A helical surface that mixes small alanines and larger hydrophobic side chains with acids, bases and amides poses a chemical problem: a binder must cover the nonpolar parts without leaving the polar ones short of partners. Here that surface belongs to an HTH cro/C1-type domain-containing protein from Bacillota, and the binder is an antibody Fv. Every structure and outcome below comes from computer prediction, not from experiment.

Target: MIKKNTDIRKAAKDSGVFLWEIADKLGVSEPTVNRYLRKEMSDNQKAKFFAAIEQVKLEHQAETAND

Starting design: VH: QVQLPESGPRLVKPSETLSLTCSVSGESISTSNIAWTWIRQHPGKGLEWIGNIYNSGTTNYSPSLKTRLTISIDTSKNQFYLRLNSATAADTAVYYCARAFSLPLSSGNTYWTLWVWGQGTTVTVSS VL: DIVMTQSPLSLPVTPGEPASISCRSSQSLSEGNDSGFLDWYLQKPGQSPQLLIYLVDVRSSGVPDRFSGSGSGTYFTLKISRVEAEDVGVYYCMQSIQLPLTFGQGTKVEIK

Folding the sequences together gives this model.
Amino acid sequence: MIKKNTDIRKAAKDSGVFLWEIADKLGVSEPTVNRYLRKEMSDNQKAKFFAAIEQVKLEHQAETAND
Amino acid sequence: QVQLPESGPRLVKPSETLSLTCSVSGESISTSNIAWTWIRQHPGKGLEWIGNIYNSGTTNYSPSLKTRLTISIDTSKNQFYLRLNSATAADTAVYYCARAFSLPLSSGNTYWTLWVWGQGTTVTVSS
Amino acid sequence: DIVMTQSPLSLPVTPGEPASISCRSSQSLSEGNDSGFLDWYLQKPGQSPQLLIYLVDVRSSGVPDRFSGSGSGTYFTLKISRVEAEDVGVYYCMQSIQLPLTFGQGTKVEIK
């Protein structure tokens, strides 16, 4: 199977970020995120996903620091 | 928590070099996908992007300042620097360093967003 | 250089009422039907700027949902559905795709 948006999928995996967390940041449902990932996204859409991943990653770091 | 305190002389004489340091804490300056950025804000006016530098040493400079501007980085000290030669009164401003998330795009452009800002330092160019 | 023009430059508001700030770019910041490469920053009194909304309509962490962004092409809007006292400050749009990065002039939001 050929997956689309492999750059986004790798970034999420490497950062420990789940698709539902991306969905939460973007204000959409998780099924909508899965739908976006089925077709190669434009630069603008990819930028939103990469930025959302970075925000979630920073939040995970803040949560860990508070523990 | 990433913090970006700026430091350097607050008073600079005309024709001399304006020099500032941004000390990065809470994160390595060698972090990939980050453009370490200088921005300034003139008294009672808006914001002006000055330039940035990557951990590789690659720089981008504002065309209006390029001939006088040097941005450099020292990864061992976790710091990056601003030098602006031949200072004039027009260079009086609050100077901010910032951490920009940097994303190269398939179009060939790069997207930058200024995620974390320093507290700012006021530099006055005056006799 | 892409010129960013904000309107209004001064916006006195009454708490509890809506506010709207517009930002116009001299060139399109969008691809096709996508929203675009436009960020909003807020500088509260005595503070450095902080990222409020990125890529037109995505709120940064901790930003209340009374803030929303919209727009495409050359015209973008930031809306505050009900202004609170803590929302005072200067709002800047910035185009985030072409060097030099350029900001609007700022919109000062203050309580009447």

Binder residues are marked HC (heavy chain) or LC (light chain) and numbered sequentially along each, not by an antibody scheme. Unmarked residues are the target's. Each mutant is compared with the baseline, the best design so far.

Problem: HC Trp115 in CDR-H3 lies against Ala51, Gln55 and Leu58. What does HC Trp115Gln do?

Solution: Predicted binding is about the same, so the baseline stays. Glutamine keeps only the Leu58 contact, suggesting that the large ring is dispensable.

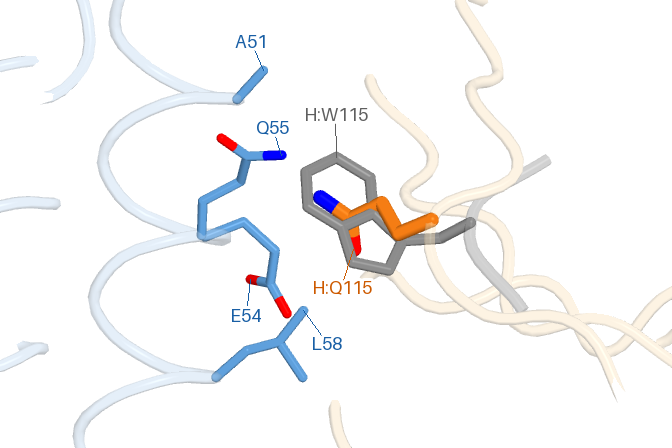
HC Trp115Gln near Ala51, Glu54, Gln55 and Leu58, with the old side chain gray, the new one orange and the target blue. Throughout, dashed lines are the polar contacts of just the one model drawn; a bond that most other predictions lack is treated as absent in the text.

Problem: HC Leu105 touches Asp43, LC Asp34 hydrogen-bonds to Ser42, LC Val58 meets Leu26 and Lys48, and LC Ser61 bonds to Glu59. How does HC Leu105Phe/LC Asp34Tyr/LC Val58Ile/LC Ser61Asp fare?

Solution: It is expected to be a far weaker binder. No reliable placement emerges, so contacts cannot identify a culprit.

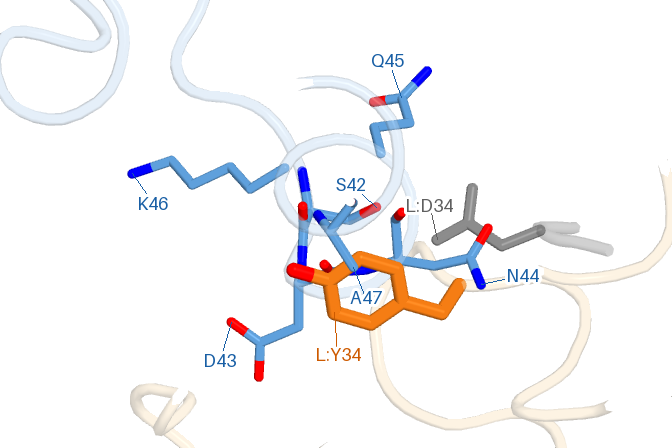
LC Asp34Tyr with target residues Ser42 through Ala47.

Problem: LC Ser35 bonds to Asn44 and Lys48, LC Phe37 covers Asp43 and Asn44, LC Ser60 bonds to Gln55, and LC Arg59 has no lasting partner. What follows from LC Ser35Ala/Phe37Leu/Arg59Ser/Ser60Ile?

Solution: A weaker binder is expected. Both serines' hydrogen bonds vanish and the leucine loses touch with the target. Together these losses probably outweigh new bonds from LC Ser61 to Gln55.

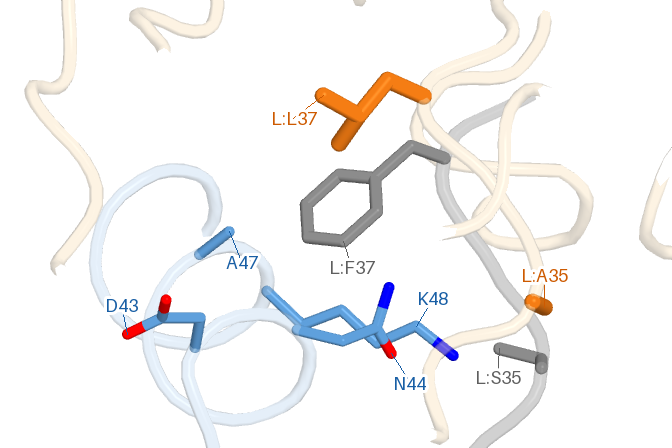
LC Phe37Leu and Ser35Ala with Asp43, Asn44, Ala47 and Lys48.

Problem: LC Ser61 in CDR-L2 bonds to Glu59. What about LC Ser61Asp alone?

Solution: Predicted strength is essentially unchanged, and the serine stays. A salt bridge to Lys25 may be offset by repulsion from Glu59. This swap alone therefore cannot account for the second mutant's result.

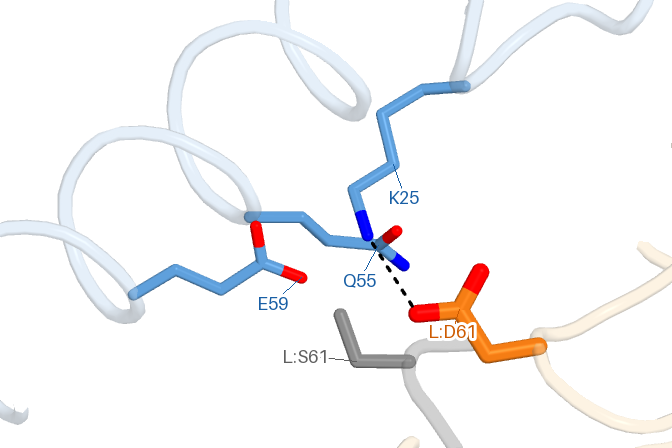
LC Ser61Asp with Lys25, Gln55 and Glu59.

Problem: HC Tyr111 in CDR-H3 rests on Ala47. What is the effect of HC Tyr111Arg?

Solution: This mutant is expected to be a stronger binder and becomes the baseline. Arginine makes no persistent contact, but HC Leu103 gains Ala51, HC Pro104 gains Phe50 and HC Leu105 gains Lys46. The loop seems to resettle, trading hydrogen bonds to Asp43 for packing.

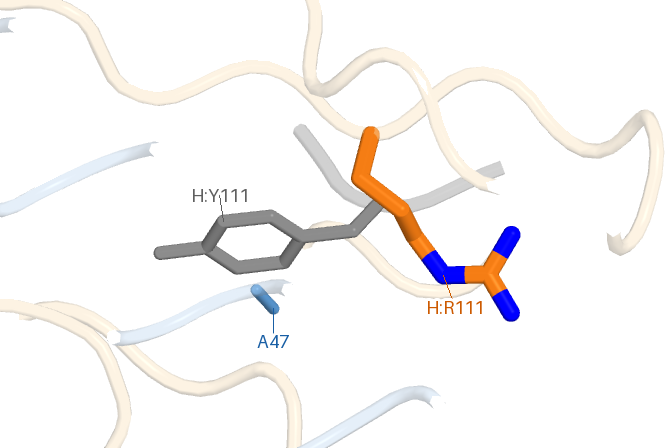
HC Tyr111Arg beside Ala47.

Problem: HC Pro104 now sits against Phe50. How does HC Pro104Val compare?

Solution: The expectation is a weaker binder. Valine leaves Phe50, and the neighboring leucines lose Ala51 and Lys46. Proline's rigid ring may help shape the loop.

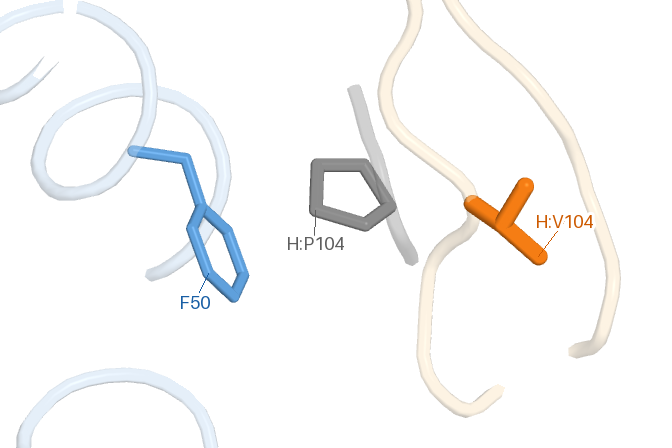
HC Pro104Val beside Phe50.

Problem: HC Leu105 covers Lys46, Ala47 and Phe50. What happens with HC Leu105Asp?

Solution: It is expected to bind more weakly. Aspartate gives up that packing and lands near Asp43, where the two negative charges probably repel.

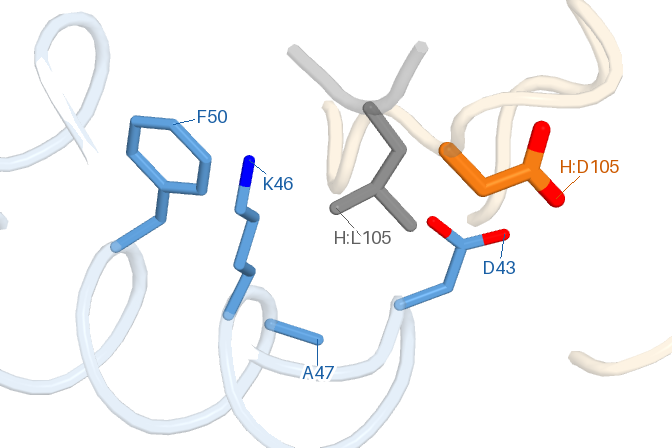
HC Leu105Asp with Asp43, Lys46, Ala47 and Phe50.

Problem: LC Phe37 in CDR-L1 now contacts Ala47. What does LC Phe37Val do?

Solution: A much weaker binder is expected, with no dependable model of the complex. Valine may be too short to fill the ring's space.

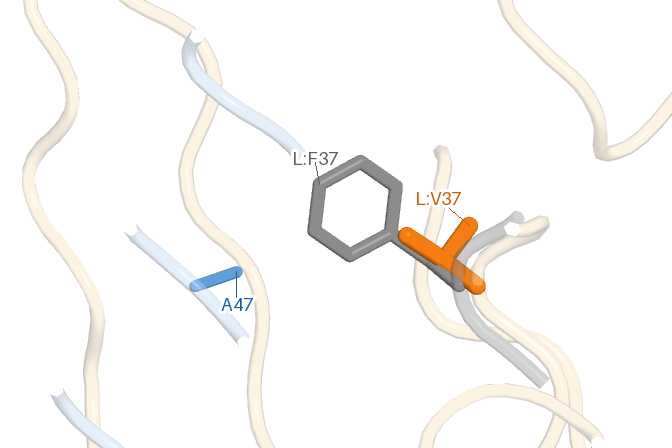
LC Phe37Val beside Ala47.

Problem: HC Leu103 spans Ala47, Phe50 and Ala51, while LC Asp34 engages Ser42 and Asn44. How does HC Leu103Phe/LC Asp34Asn perform?

Solution: The pair is expected to make a weaker binder. Phenylalanine keeps the alanines but misses Phe50, asparagine disengages, and LC Tyr54 loses Gln55. Either swap could be responsible.

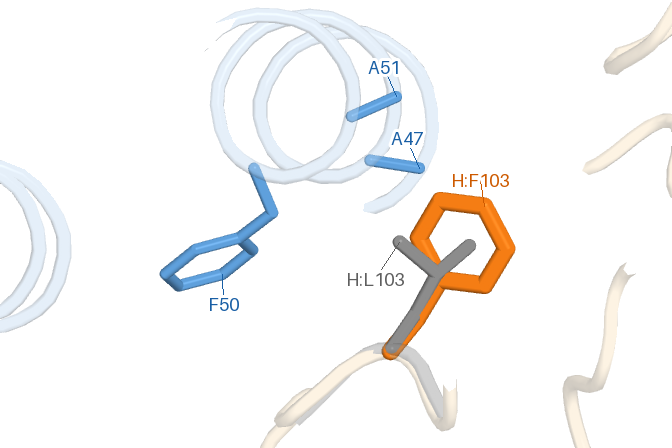
HC Leu103Phe with Ala47, Phe50 and Ala51.

Problem: Framework residue LC Tyr54 lies on Ala51 and Gln55, bonding to Gln55 and the Ala52 backbone. What comes of LC Tyr54Arg?

Solution: Predicted binding is far weaker. Arginine still touches Ala51 and bonds to Gln55, but the Ala52 bond goes, and HC Leu103 loses Phe50 and Ala51. A charge may be poorly suited to this largely nonpolar spot.

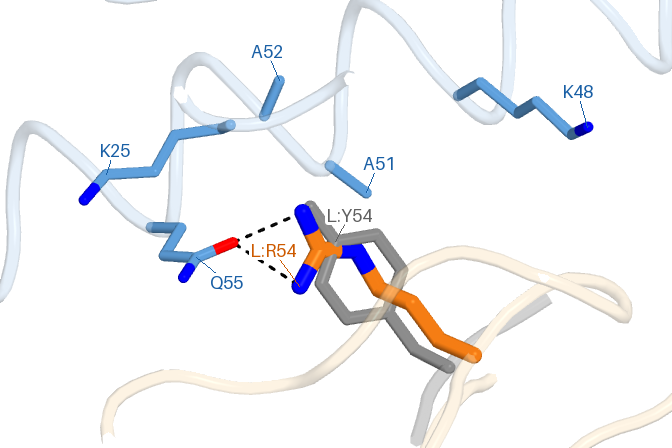
LC Tyr54Arg with Lys25, Lys48, Ala51, Ala52 and Gln55.

Problem: HC Glu27 and HC Thr31 graze Gln61 and Lys57 respectively, LC Ser35 bonds to Asn44, and LC Leu55 covers Ala47 and Lys48. What about HC Glu27Tyr/HC Thr31Gln/LC Ser35Leu/LC Leu55Asp?

Solution: The result is expected to be a much weaker binder, and its position on the target is uncertain. Losing the serine's hydroxyl or burying an acid against Ala47 could contribute, but neither is tested alone.

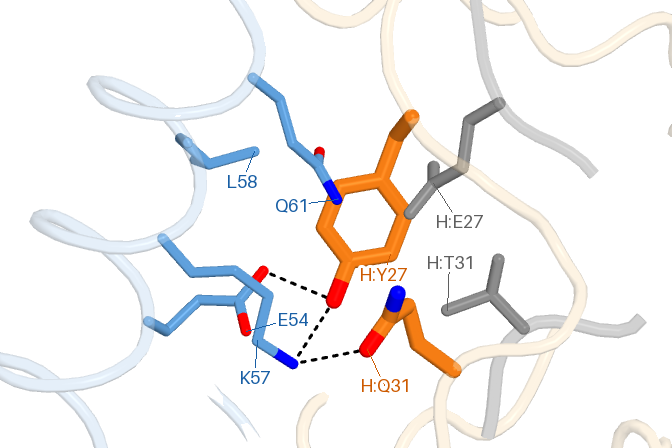
HC Glu27Tyr and Thr31Gln with Glu54, Lys57, Leu58 and Gln61.

Problem: LC Phe37 meets Ala47, and LC Ser61 bonds to Gln55 and Glu59. How does LC Phe37Asn/Ser61Gly fare?

Solution: Expect a far weaker binder. Asparagine finds no stable partner, glycine only brushes Gln55, and CDR-H3 loses packing. This fits a need for a ring at LC 37, though the missing hydroxyl may matter too.

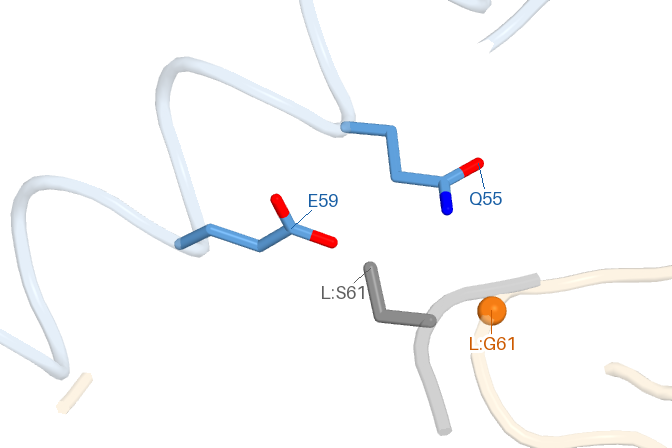
LC Ser61Gly with Gln55 and Glu59.

Problem: HC Phe101 lies against Phe50 and Glu54, and LC Ser61 bonds to Gln55 and Glu59. What does HC Phe101His/LC Ser61His do?

Solution: It is expected to be a far weaker binder, and no trustworthy pose is found. One histidine may be too polar for Phe50, or the other too bulky for the serine's place.

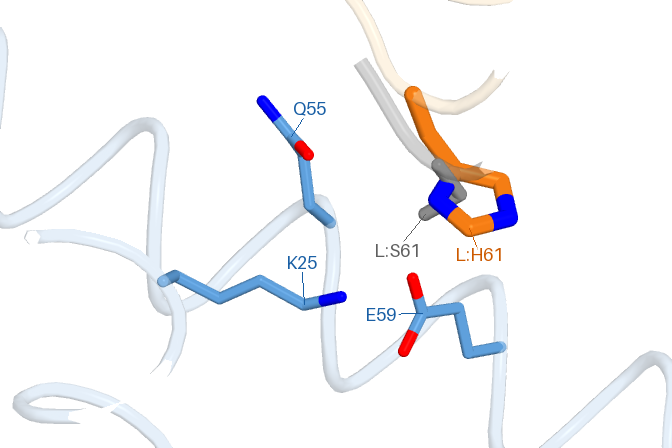
LC Ser61His with Lys25, Gln55 and Glu59.

Problem: HC Trp115 spans Ala51, Glu54, Gln55 and Leu58, and LC Phe37 touches Ala47. What is the effect of HC Trp115Met/LC Phe37Tyr?

Solution: A stronger binder is expected, and both swaps join the baseline. Methionine keeps tryptophan's partners, tyrosine settles on Asn44, and LC Gly36 gains a backbone bond to Asn44. A flexible nonpolar chain and a polar-tipped ring plausibly suit these spots, but their contributions cannot be separated.

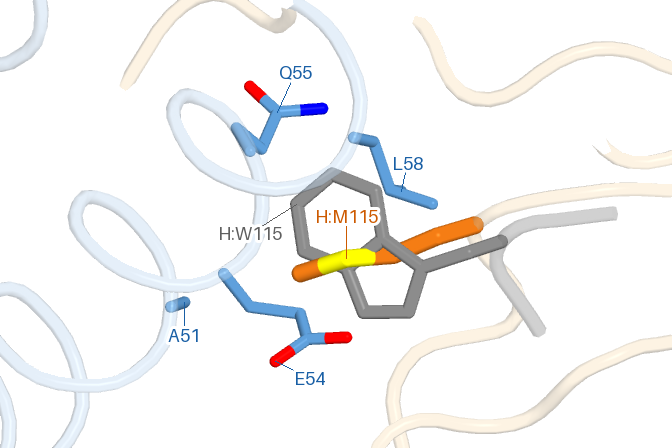
HC Trp115Met with Ala51, Glu54, Gln55 and Leu58.

Problem: HC Thr31 grazes Lys57, HC Leu105 covers Asp43, Lys46, Ala47 and Phe50, LC Ser35 bonds to Asn44 and Lys48, and LC Gly36 bonds to Asn44. What follows from HC Thr31Lys/HC Leu105Ser/LC Ser35Ala/LC Gly36Ser?

Solution: This one is expected to be a much weaker binder. HC Ser105 only skims Asp43, those light-chain hydrogen bonds disappear, and LC Tyr37 leaves Asn44. The losses probably add up.

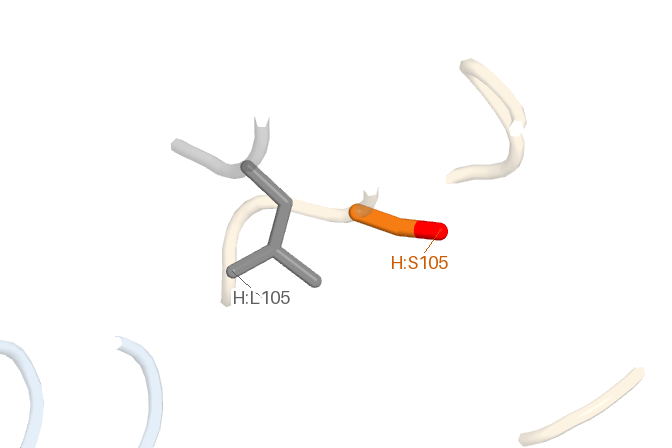
A close-up of HC Leu105Ser.

Problem: HC Ser32, HC Asn109 and HC Trp112 have no regular target contact, while LC Tyr54 touches Ala51 and bonds to the Ala52 backbone. How does HC Ser32Asp/HC Asn109Arg/HC Trp112Tyr/LC Tyr54Ile compare?

Solution: It is expected to be a stronger binder, and all four swaps are kept. Isoleucine retains Ala51 without the Ala52 bond, so uncharged packing seems enough there. The other three still make no lasting contact, although HC Glu27 now bonds to Gln61 and HC Leu103 regains Phe50. The contacts do not reveal which swap helps.

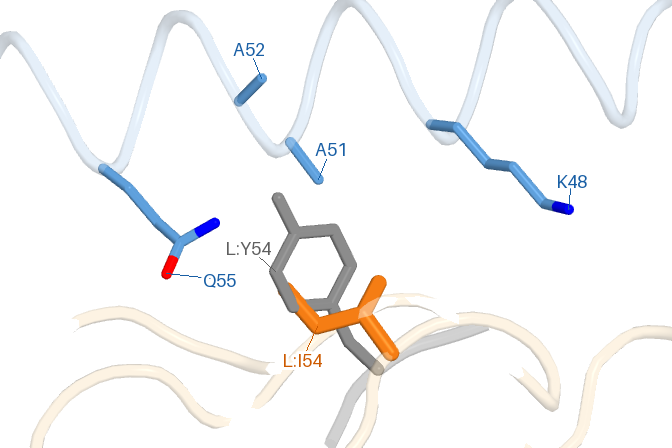
LC Tyr54Ile with Lys48, Ala51, Ala52 and Gln55.

This last mutant is the best overall, expected to be a far stronger binder than the start, with a confidently modelled interface. It carries HC Ser32Asp/Asn109Arg/Tyr111Arg/Trp112Tyr/Trp115Met and LC Phe37Tyr/Tyr54Ile.

Final design: VH: QVQLPESGPRLVKPSETLSLTCSVSGESISTDNIAWTWIRQHPGKGLEWIGNIYNSGTTNYSPSLKTRLTISIDTSKNQFYLRLNSATAADTAVYYCARAFSLPLSSGRTRYTLMVWGQGTTVTVSS VL: DIVMTQSPLSLPVTPGEPASISCRSSQSLSEGNDSGYLDWYLQKPGQSPQLLIILVDVRSSGVPDRFSGSGSGTYFTLKISRVEAEDVGVYYCMQSIQLPLTFGQGTKVEIK

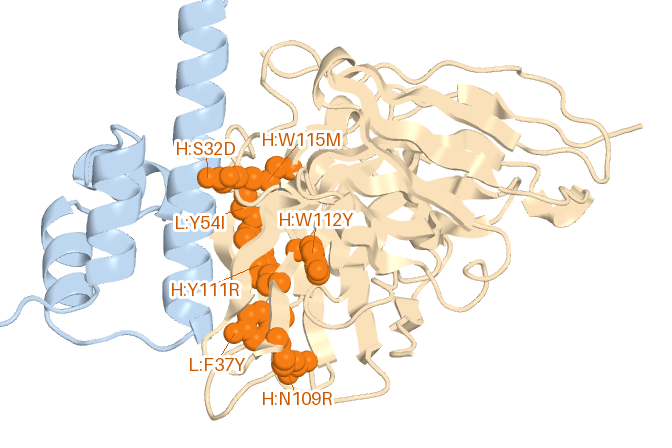
The final complex, with the target pale blue, the binder pale orange and the changed side chains as orange spheres.

The predictions favor nonpolar cover over Ala47, Phe50, Ala51 and Leu58, supplied by HC Phe101, HC Leu103, HC Met115, LC Ile54 and LC Leu55. They also favor keeping HC Pro104 and HC Leu105, an aromatic ring at LC 37 near Asn44, and arginine over tyrosine at HC 111, apparently for an indirect effect on the loop.

Polar partners surround this core. HC Arg99 pairs with Glu54 and LC Asp57 with Lys48, though neither is varied. HC Ser106 and HC Ser107 bond to Asp43, LC Asp34 to Ser42, and LC Ser60 and LC Ser61 to Gln55. The predictions argue against an acid at HC 105, arginine at LC 54, a smaller nonaromatic residue at LC 37 and, less certainly, stripping the light chain's hydrogen bonds around Asn44.